The site on UPF0102 protein D5S17_23030, from Pseudonocardiaceae, poses a problem of mixed chemistry. Greasy side chains from its strands lie beside exposed backbone and an acidic loop, so a binder has to cover nonpolar surface without leaving the neighbouring polar groups short of partners. The binder here is a helical miniprotein of 86 residues. All the structures and binding effects that follow are computed, and however reasonable they look, none has been measured.

Target sequence: MTTTATAELGTAGEQLATDHLTGHGMVILARNWRGRNGELDVIATDGDQLIVCEVKTRRAATVALPEDAVDDAKARRIRTLAQEWLDSHGLNACAVRYDIIAIIWPPDGTPQLRHIEEAF

Starting binder: MREEVIEEAERLLEFFQEKGINANVILALLYLLFAVMNGYSLETMEKVLERFVRKYRGTDSESRRRARRLERKARRYLKEKRAEEQ

Predicted structure:
């Protein structure tokens, strides 16, 4: 078994996440959007709010909570980046929801996806 | 015809942003624009269009007049697309 490069796994995971979001009626507005001090993985909308989604993909299930969570410092950075995106689109008063999509993609190729709405 | 919808939506978006239109209306327009650009299903595009129509009705008369241009083009496009799929 050959270990897949981190970038390839991350790209596949983000595609699976966007497919999941679109399957639930959302529209993807941006992927890998780079702001002044970082980037946002996925920006989507359901028409009522902006949904900023962090995507975490790994090969094997773990019970380590830090891999599935966004700590307070990262949450603040993500919120700042989201405001920057909103400002650039004239959406200053728009509601924003912050989600996490966690994907476990085992070697047999059957990914398991967990969508944690309003995770932070 | 699809391109006409996208172009009109982009013009309207620029107008809304310059005018400072309510963010909820702009978000509904973005939802419609990206749904059309990315070829979402007819069912999704119809829902998205009706949401946009409900949202722009609360704007001033100039904004409504311009939004109606987009609405007419989008409805024509969706009618054509439905005929092609049936």
């Amino acid at each position: 078994m050959t270990t897949t490069a981190t970038a390839e796994l991350g790209t596949a995971g983000e595609q699976l996440a966007t497919d999941h979001l679109t399957g639930h009626g959302m529209v993807i507005l941006a992927r890998n959007w780079r702001g002044r001090n970082g980037e946002l993985d996925v920006i989507a909308t359901d028409g009522d709010q902006l949904i900023v989604c962090e995507v975490k993909t790994r090969r094997a299930a773990t019970v380590a909570l830090p891999e599935d969570a966004v700590d307070d410092a990262k949450a603040r950075r993500i919120r700042t980046l989201a405001q920057e995106w909103l400002d650039s689109h004239g959406l200053n008063a728009c509601a924003v929801r912050y989600d996490i999509i966690a994907i476990i993609w085992p070697p047999d190729g059957t990914p398991q996806l967990r969508h944690i709405e309003e995770a932070f | 015809m699809r391109e006409e919808v996208i172009e009109e939506a982009e013009r309207l978006l620029e107008f809304f942003q310059e005018k400072g239109i309510n963010a909820n209306v702009i978000l509904a327009l973005l939802y419609l624009l990206f749904a059309v650009m990315n070829g979402y299903s007819l069912e999704t595009m119809e829902k998205v269009l009706e949401r946009f129509v409900r949202k722009y009705r609360g704007t001033d008369s100039e904004s409504r007049r311009r939004a109606r241009r987009l609405e007419r083009k989008a409805r024509r496009y969706l009618k054509e697309k439905r005929a092609e799929e049936q």

Helix 2 of the binder supplies most of the starting interface. Its Ala23 and Ile26 lie against target Leu91, its Leu27 covers target Thr45 and the Gly47 to Gln49 loop, and its Tyr31 and Phe34 meet target Val27. From the following loop, binder Tyr40 reaches the backbone of target Met26 and Ile28. On the flanks, binder Gln17 engages target His89, while binder Arg51 and Lys55 form salt bridges with target Asp48. Every mutation is in the binder, and each variant is built from and compared with the current lead, initially this design.

## Leu30 to Ile, Ala35 to Leu

Changing Leu30 to Ile and Ala35 to Leu is predicted to weaken binding sharply. In helix 2, Leu30 grazes target Leu29, Trp85 and Leu91, whereas Ile grazes only Leu29. The larger residue at 35 finds no lasting partner, and binder Tyr40 slips off target Thr22 and Val27. The helix may be seated less well, though either mutation could be responsible.

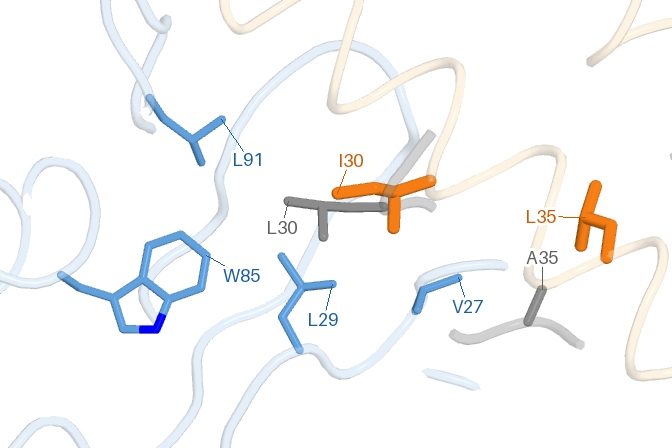
Leu30 to Ile and Ala35 to Leu near target Val27, Leu29, Trp85 and Leu91, with old side chains gray, new ones orange and target residues blue. The close-ups each come from a single predicted structure, whose polar contacts are dashed; only those that persist from model to model count as bonds in the text.

## Leu27 to Tyr, Phe34 to His

With Leu27 to Tyr and Phe34 to His, predicted binding is far weaker. The variant cannot be placed reliably on the target, so there are no new contacts to read. It alters two hydrophobic supports at once, one over target Thr45 and the other over target Val27 and Leu29.

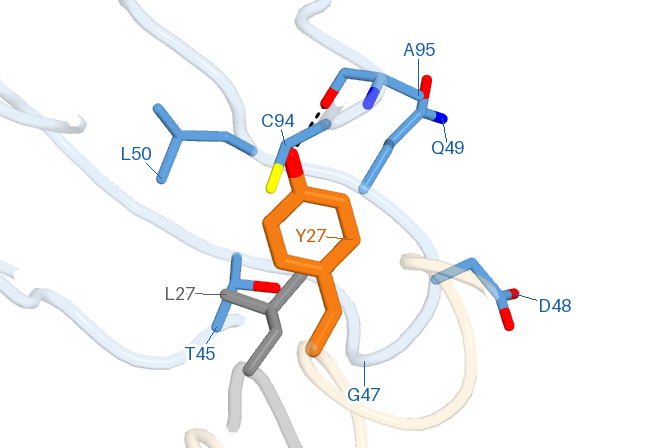
Leu27 to Tyr beside target Thr45, Gly47, Asp48, Gln49 and Leu50.

## Ala23 to Gly, Phe34 to Tyr

Together, Ala23 to Gly and Phe34 to Tyr are predicted to strengthen binding. Ala23 rests against target Leu91, Ala93 and Cys94; Gly trades that packing for a hydrogen bond between its backbone and that of target Asn92. Removing the methyl plausibly lets the two chains approach. Tyr34 keeps the ring contacts with target Val27 and Leu29, while binder Leu27 draws away from target Gly47 and Asp48. The credit cannot be divided, and both mutations enter the current lead.

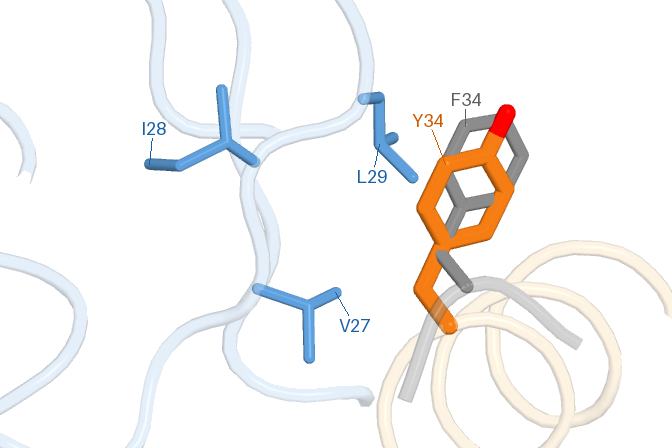
Phe34 to Tyr beside target Val27, Ile28 and Leu29.

## Leu30 to Ser, Tyr40 to His

A large loss of binding is predicted for Leu30 to Ser with Tyr40 to His. No dependable complex emerges. Ser removes hydrophobic bulk near target Leu29 and Leu91, and His replaces a ring that touches target Val27 and bonds to the Met26 backbone. Their effects cannot be separated.

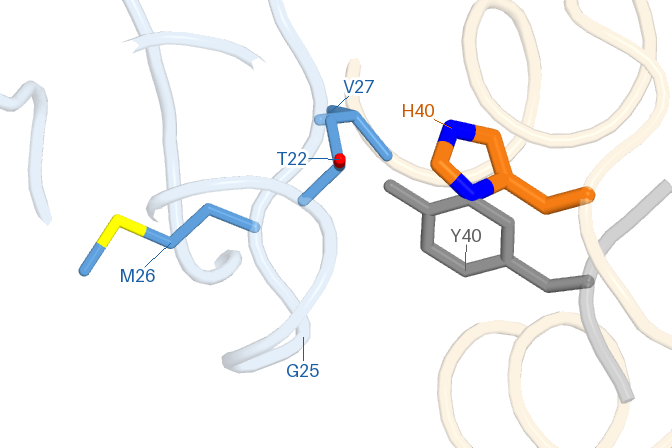
Tyr40 to His near target Thr22, Gly25, Met26 and Val27.

## Leu27 to Tyr

On its own, Leu27 to Tyr is predicted to weaken binding greatly. Leu sits against target Thr45, Gln49 and Leu50. The ring leaves Thr45 and spreads to Gly47, Asp48 and Cys94, and binder Gly23 loses its backbone bond to target Asn92. Tyr touches more of the target, but apparently at the expense of the fit one helical turn away.

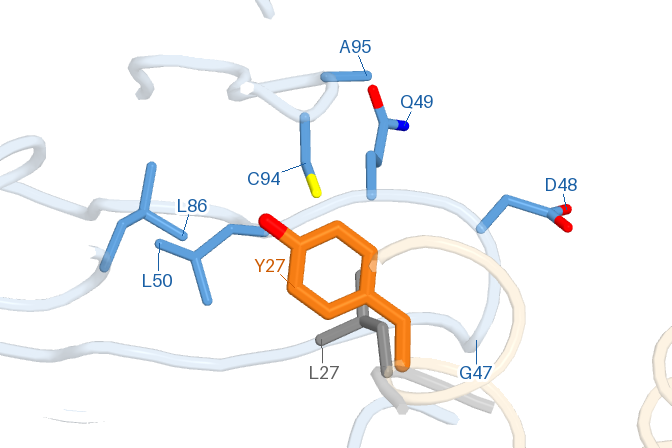
Leu27 to Tyr among target Gly47, Asp48, Gln49, Leu50 and Cys94.

## Arg51 to Tyr

Arg51 to Tyr leaves predicted binding essentially unchanged. This helix 3 residue gives up its salt bridge with target Asp48, but Tyr lies along the same loop and hydrogen-bonds to Asp48 and the Gly47 backbone. Neutral hydrogen bonds seem able to stand in for the charge here. The current lead keeps Arg.

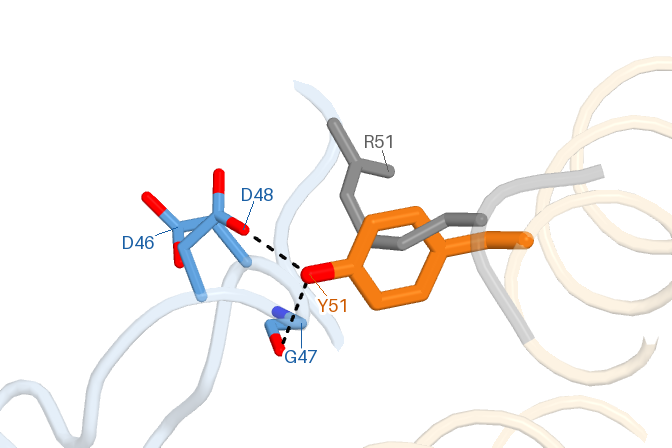
Arg51 to Tyr at target Asp46, Gly47 and Asp48.

## Tyr40 to Asn

Mutating Tyr40 to Asn is predicted to strengthen binding substantially. Tyr contacts target Val27 and bonds to the Met26 backbone, whereas Asn merely skims that region. The gains lie along binder helix 2: Gly23 adds a bond to the side chain of target Asn92, Tyr31 bonds to the backbone of target Asp46, and Ala35 meets target Val27 as Tyr34 leaves it. Perhaps the bulky loop residue was keeping the helix from settling. Asn40 is carried forward into the current lead.

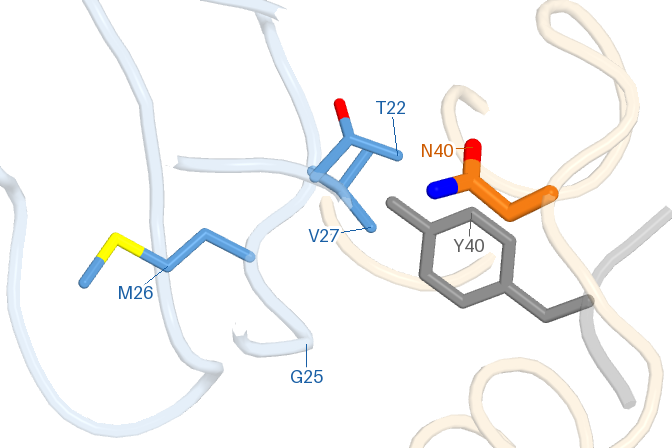
Tyr40 to Asn near target Thr22, Gly25, Met26 and Val27.

## Leu30 to Glu

Predicted binding falls steeply with Leu30 to Glu. Light contacts with target Trp85 and Leu91 disappear, leaving the carboxylate loosely near Leu29 and His89, and binder Gly23 loses its bond to the side chain of target Asn92. Putting a charge among nonpolar groups probably carries a desolvation cost that nothing here repays.

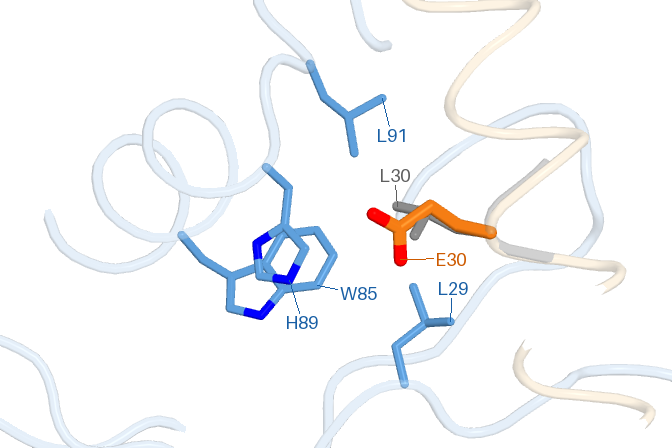
Leu30 to Glu among target Leu29, Trp85, His89 and Leu91.

## Leu30 to Gly, Ala35 to Ile

The pairing of Leu30 to Gly and Ala35 to Ile is predicted to weaken binding severely. Its placement on the target is uncertain. Gly could leave a gap and loosen the helix, while Ile could crowd target Val27, which Ala35 already touches.

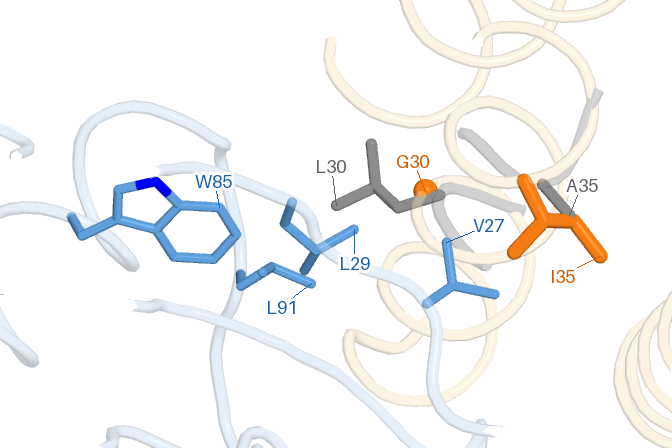
Leu30 to Gly and Ala35 to Ile, laid onto the earlier design's pose, near target Val27, Leu29, Trp85 and Leu91.

## Leu27 to Phe

Leu27 to Phe is also expected to make binding much weaker. The ring keeps target Gln49 but exchanges Thr45 for Leu50, Leu91 and Cys94, and the bond from binder Gly23 to the side chain of target Asn92 breaks. Since Phe has no hydroxyl, shape is a likelier difficulty than polarity for the aromatics here.

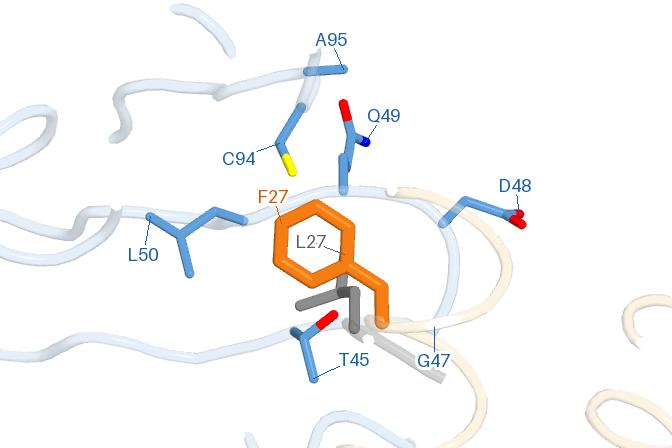
Leu27 to Phe near target Thr45, Gln49, Leu50 and Cys94.

## Leu27 to Phe, Leu30 to Ile

Combining Leu27 to Phe with Leu30 to Ile gives far weaker predicted binding. Phe now retains target Thr45 while reaching Leu91 and Cys94, and Ile30 lies against target His89. Binder Gly23 still loses its bond to the side chain of target Asn92, and the extra packing does not rescue the aromatic.

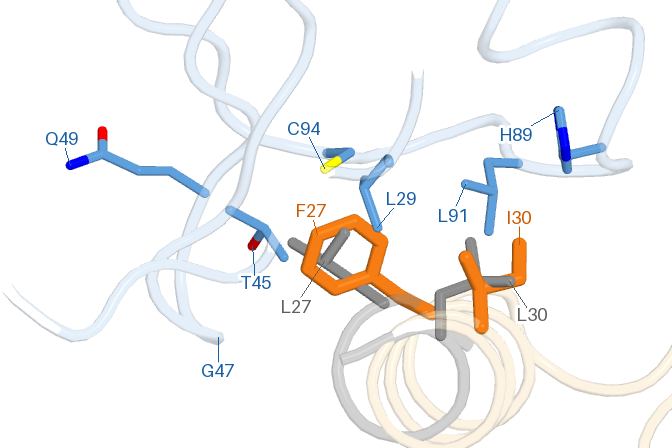
Leu27 to Phe and Leu30 to Ile with target Leu29, Thr45, His89, Leu91 and Cys94.

## Tyr34 to Trp

Enlarging Tyr34 to Trp is predicted to weaken binding markedly. The side chain moves from target Leu29 to Val27. Along the binder helix, Leu27 leaves target Thr45, Tyr31 loses the backbone of target Asp46, and Gly23 loses the side chain of target Asn92. Changes this widespread suggest that the indole shifts the whole helix.

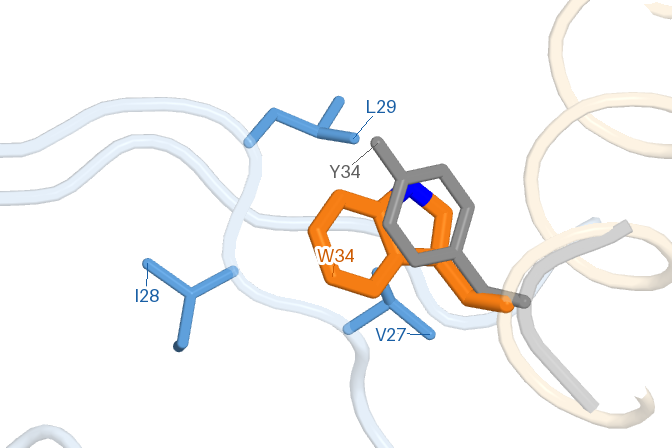
Tyr34 to Trp, with the old binder laid onto the new pose, beside target Val27, Ile28 and Leu29.

## Asn24 to Lys, Leu27 to Phe

When Asn24 to Lys accompanies Leu27 to Phe, predicted binding drops heavily. Asn24, in helix 2, brushes target Asp48 and Asn92 to Cys94; Lys makes no persistent contact despite the nearby acid. Phe again abandons target Thr45. Binder Gly23 keeps its bonds this time, so their loss cannot be the whole explanation for the cost of Phe.

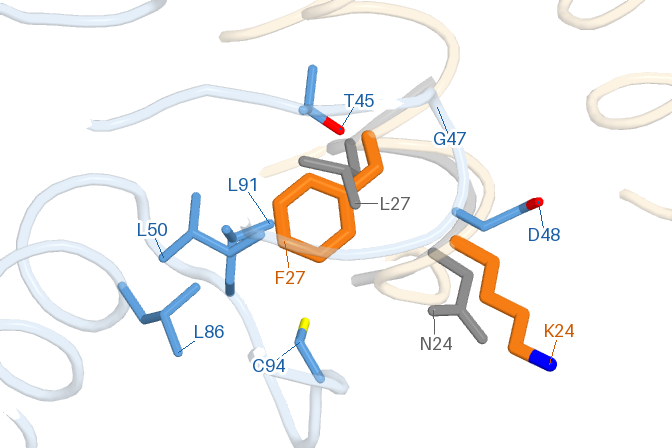
Asn24 to Lys and Leu27 to Phe near target Thr45, Asp48, Leu50, Leu91 and Cys94.

## Gly23 to Val, Tyr34 to Leu

Gly23 to Val with Tyr34 to Leu is predicted to weaken binding drastically. No trustworthy arrangement is found. A branched side chain could obstruct the close backbone approach to target Asn92, but the ring against target Leu29 is removed too, so the cause stays open.

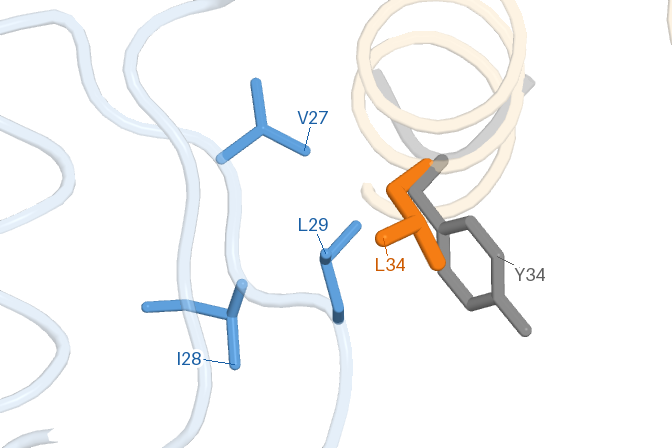
Tyr34 to Leu, laid onto the earlier design's pose, beside target Val27, Ile28 and Leu29.

## Leu27 to Ser, Tyr34 to Phe

For Leu27 to Ser with Tyr34 to Phe, the prediction is much weaker binding. Ser leaves target Thr45 and Gln49 and bonds to the Asp48 backbone, while Phe34 stays on target Leu29. Binder Gln17 and Ala28 find new backbone partners, but Ile26 leaves target Leu91, and Gly23 and Tyr31 each lose a bond. The rearrangement points toward the smaller residue at 27, without isolating it.

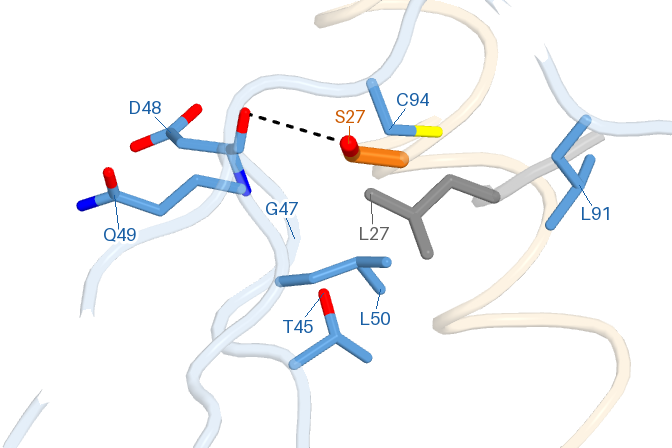
Leu27 to Ser near target Thr45, Gly47, Asp48 and Gln49.

## Leu27 to Met

Changing Leu27 to Met is predicted to weaken binding considerably. Met holds target Thr45 but swaps Gln49 for Leu91, and binder Gly23 loses its bond to the side chain of target Asn92. Hydrophobicity and similar volume appear insufficient without the branched shape of Leu.

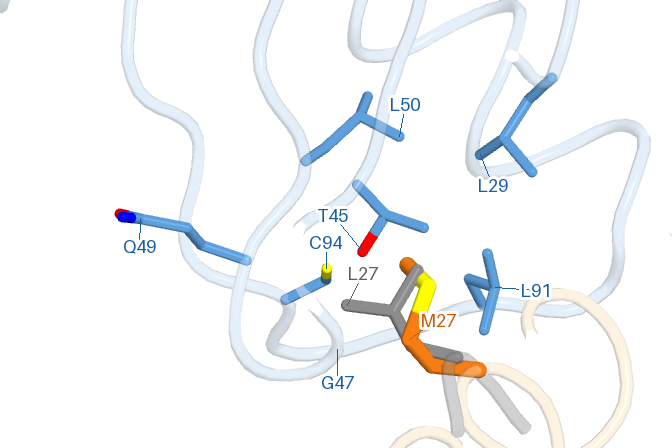
Leu27 to Met among target Thr45, Gln49, Leu50 and Leu91.

## Leu30 to Ala, Lys55 to Val

A major weakening is predicted when Leu30 to Ala joins Lys55 to Val. The complex is too uncertain to interpret. Both residues touch the target only lightly in the current lead, Lys55 from helix 3 near target Gly47 and Asp48, so the contacts do not explain a loss this large.

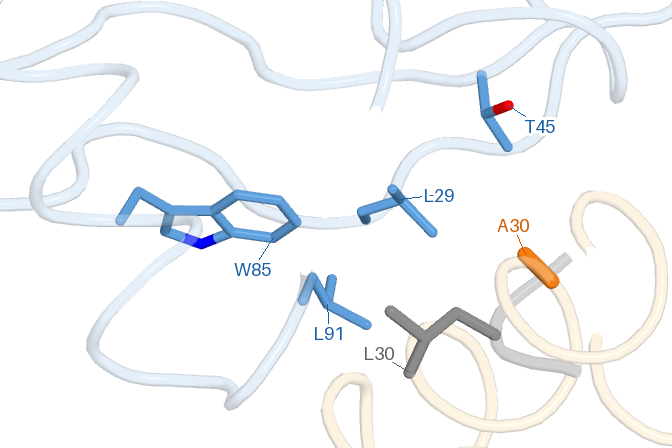
Leu30 to Ala near target Leu29, Thr45, Trp85 and Leu91.

## Ile26 to Leu, Leu27 to Phe

Ile26 to Leu alongside Leu27 to Phe is predicted to weaken binding by a wide margin. Leu26 keeps target Leu91 and adds Gly90, and Phe extends to target Gly47, Leu91 and Cys94. Meanwhile binder Gly23 loses the side chain of target Asn92, and binder Tyr31 loses the backbone of target Gly25. Phe is costly by itself, so this says little about Leu26.

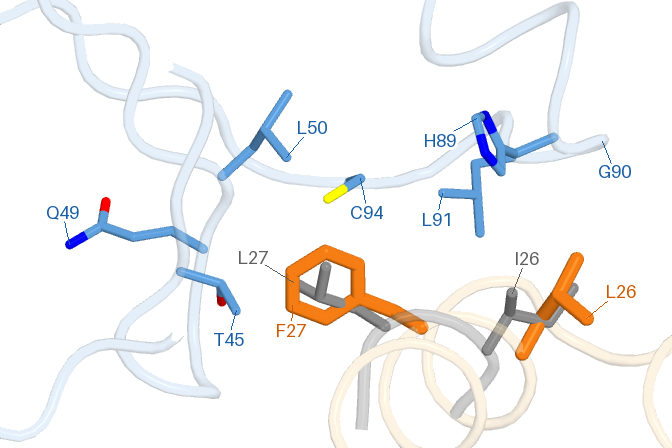
Ile26 to Leu and Leu27 to Phe near target Thr45, Gln49, Gly90, Leu91 and Cys94.

## What the target wants

The best design carries Ala23 to Gly, Phe34 to Tyr and Tyr40 to Asn. It is predicted to bind far more strongly than the start, with a confidently modelled interface.

Final binder: MREEVIEEAERLLEFFQEKGINGNVILALLYLLYAVMNGNSLETMEKVLERFVRKYRGTDSESRRRARRLERKARRYLKEKRAEEQ

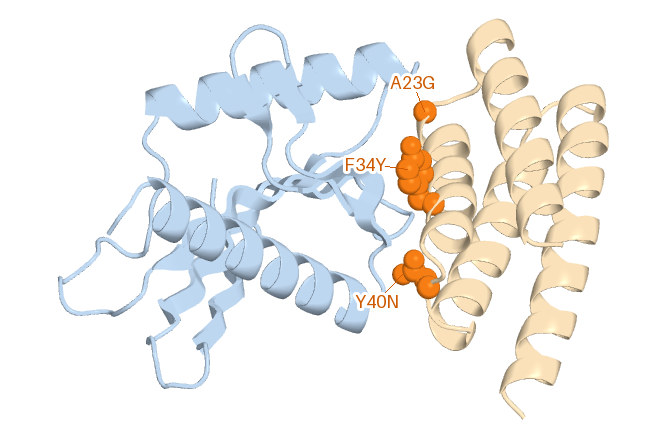
The final complex, with the target pale blue, the binder pale orange and side chains that differ from the start as orange spheres.

The predictions favor a closely seated helix 2, with polar bonds at intervals along its nonpolar face. Binder Gly23 bonds to target Asn92, Tyr31 to the backbone of target Gly25 and Asp46, and Asn38 to the backbone of target Ile28. Between them, binder Ile26 covers target Leu91, Leu27 fits against target Thr45 and Gln49, Tyr34 meets target Leu29, and little Ala35 meets target Val27. At the edges, binder Gln17 holds target His89, and position 51 serves target Asp48 about equally well with Arg or Tyr.

The clearest preferences are Leu at binder position 27 over Tyr, Phe or Met, Tyr over Trp at 34, and the smaller Asn over Tyr at 40. Leu30 is worth keeping despite its light contacts: every variant replacing it is predicted to bind far more weakly, although only Glu is tested alone. Small residues at 23 and 35 also look prudent, on evidence from paired mutations. Above all, the predictions discourage added bulk that gains local contacts while disturbing the helix's hydrogen bonds to the target.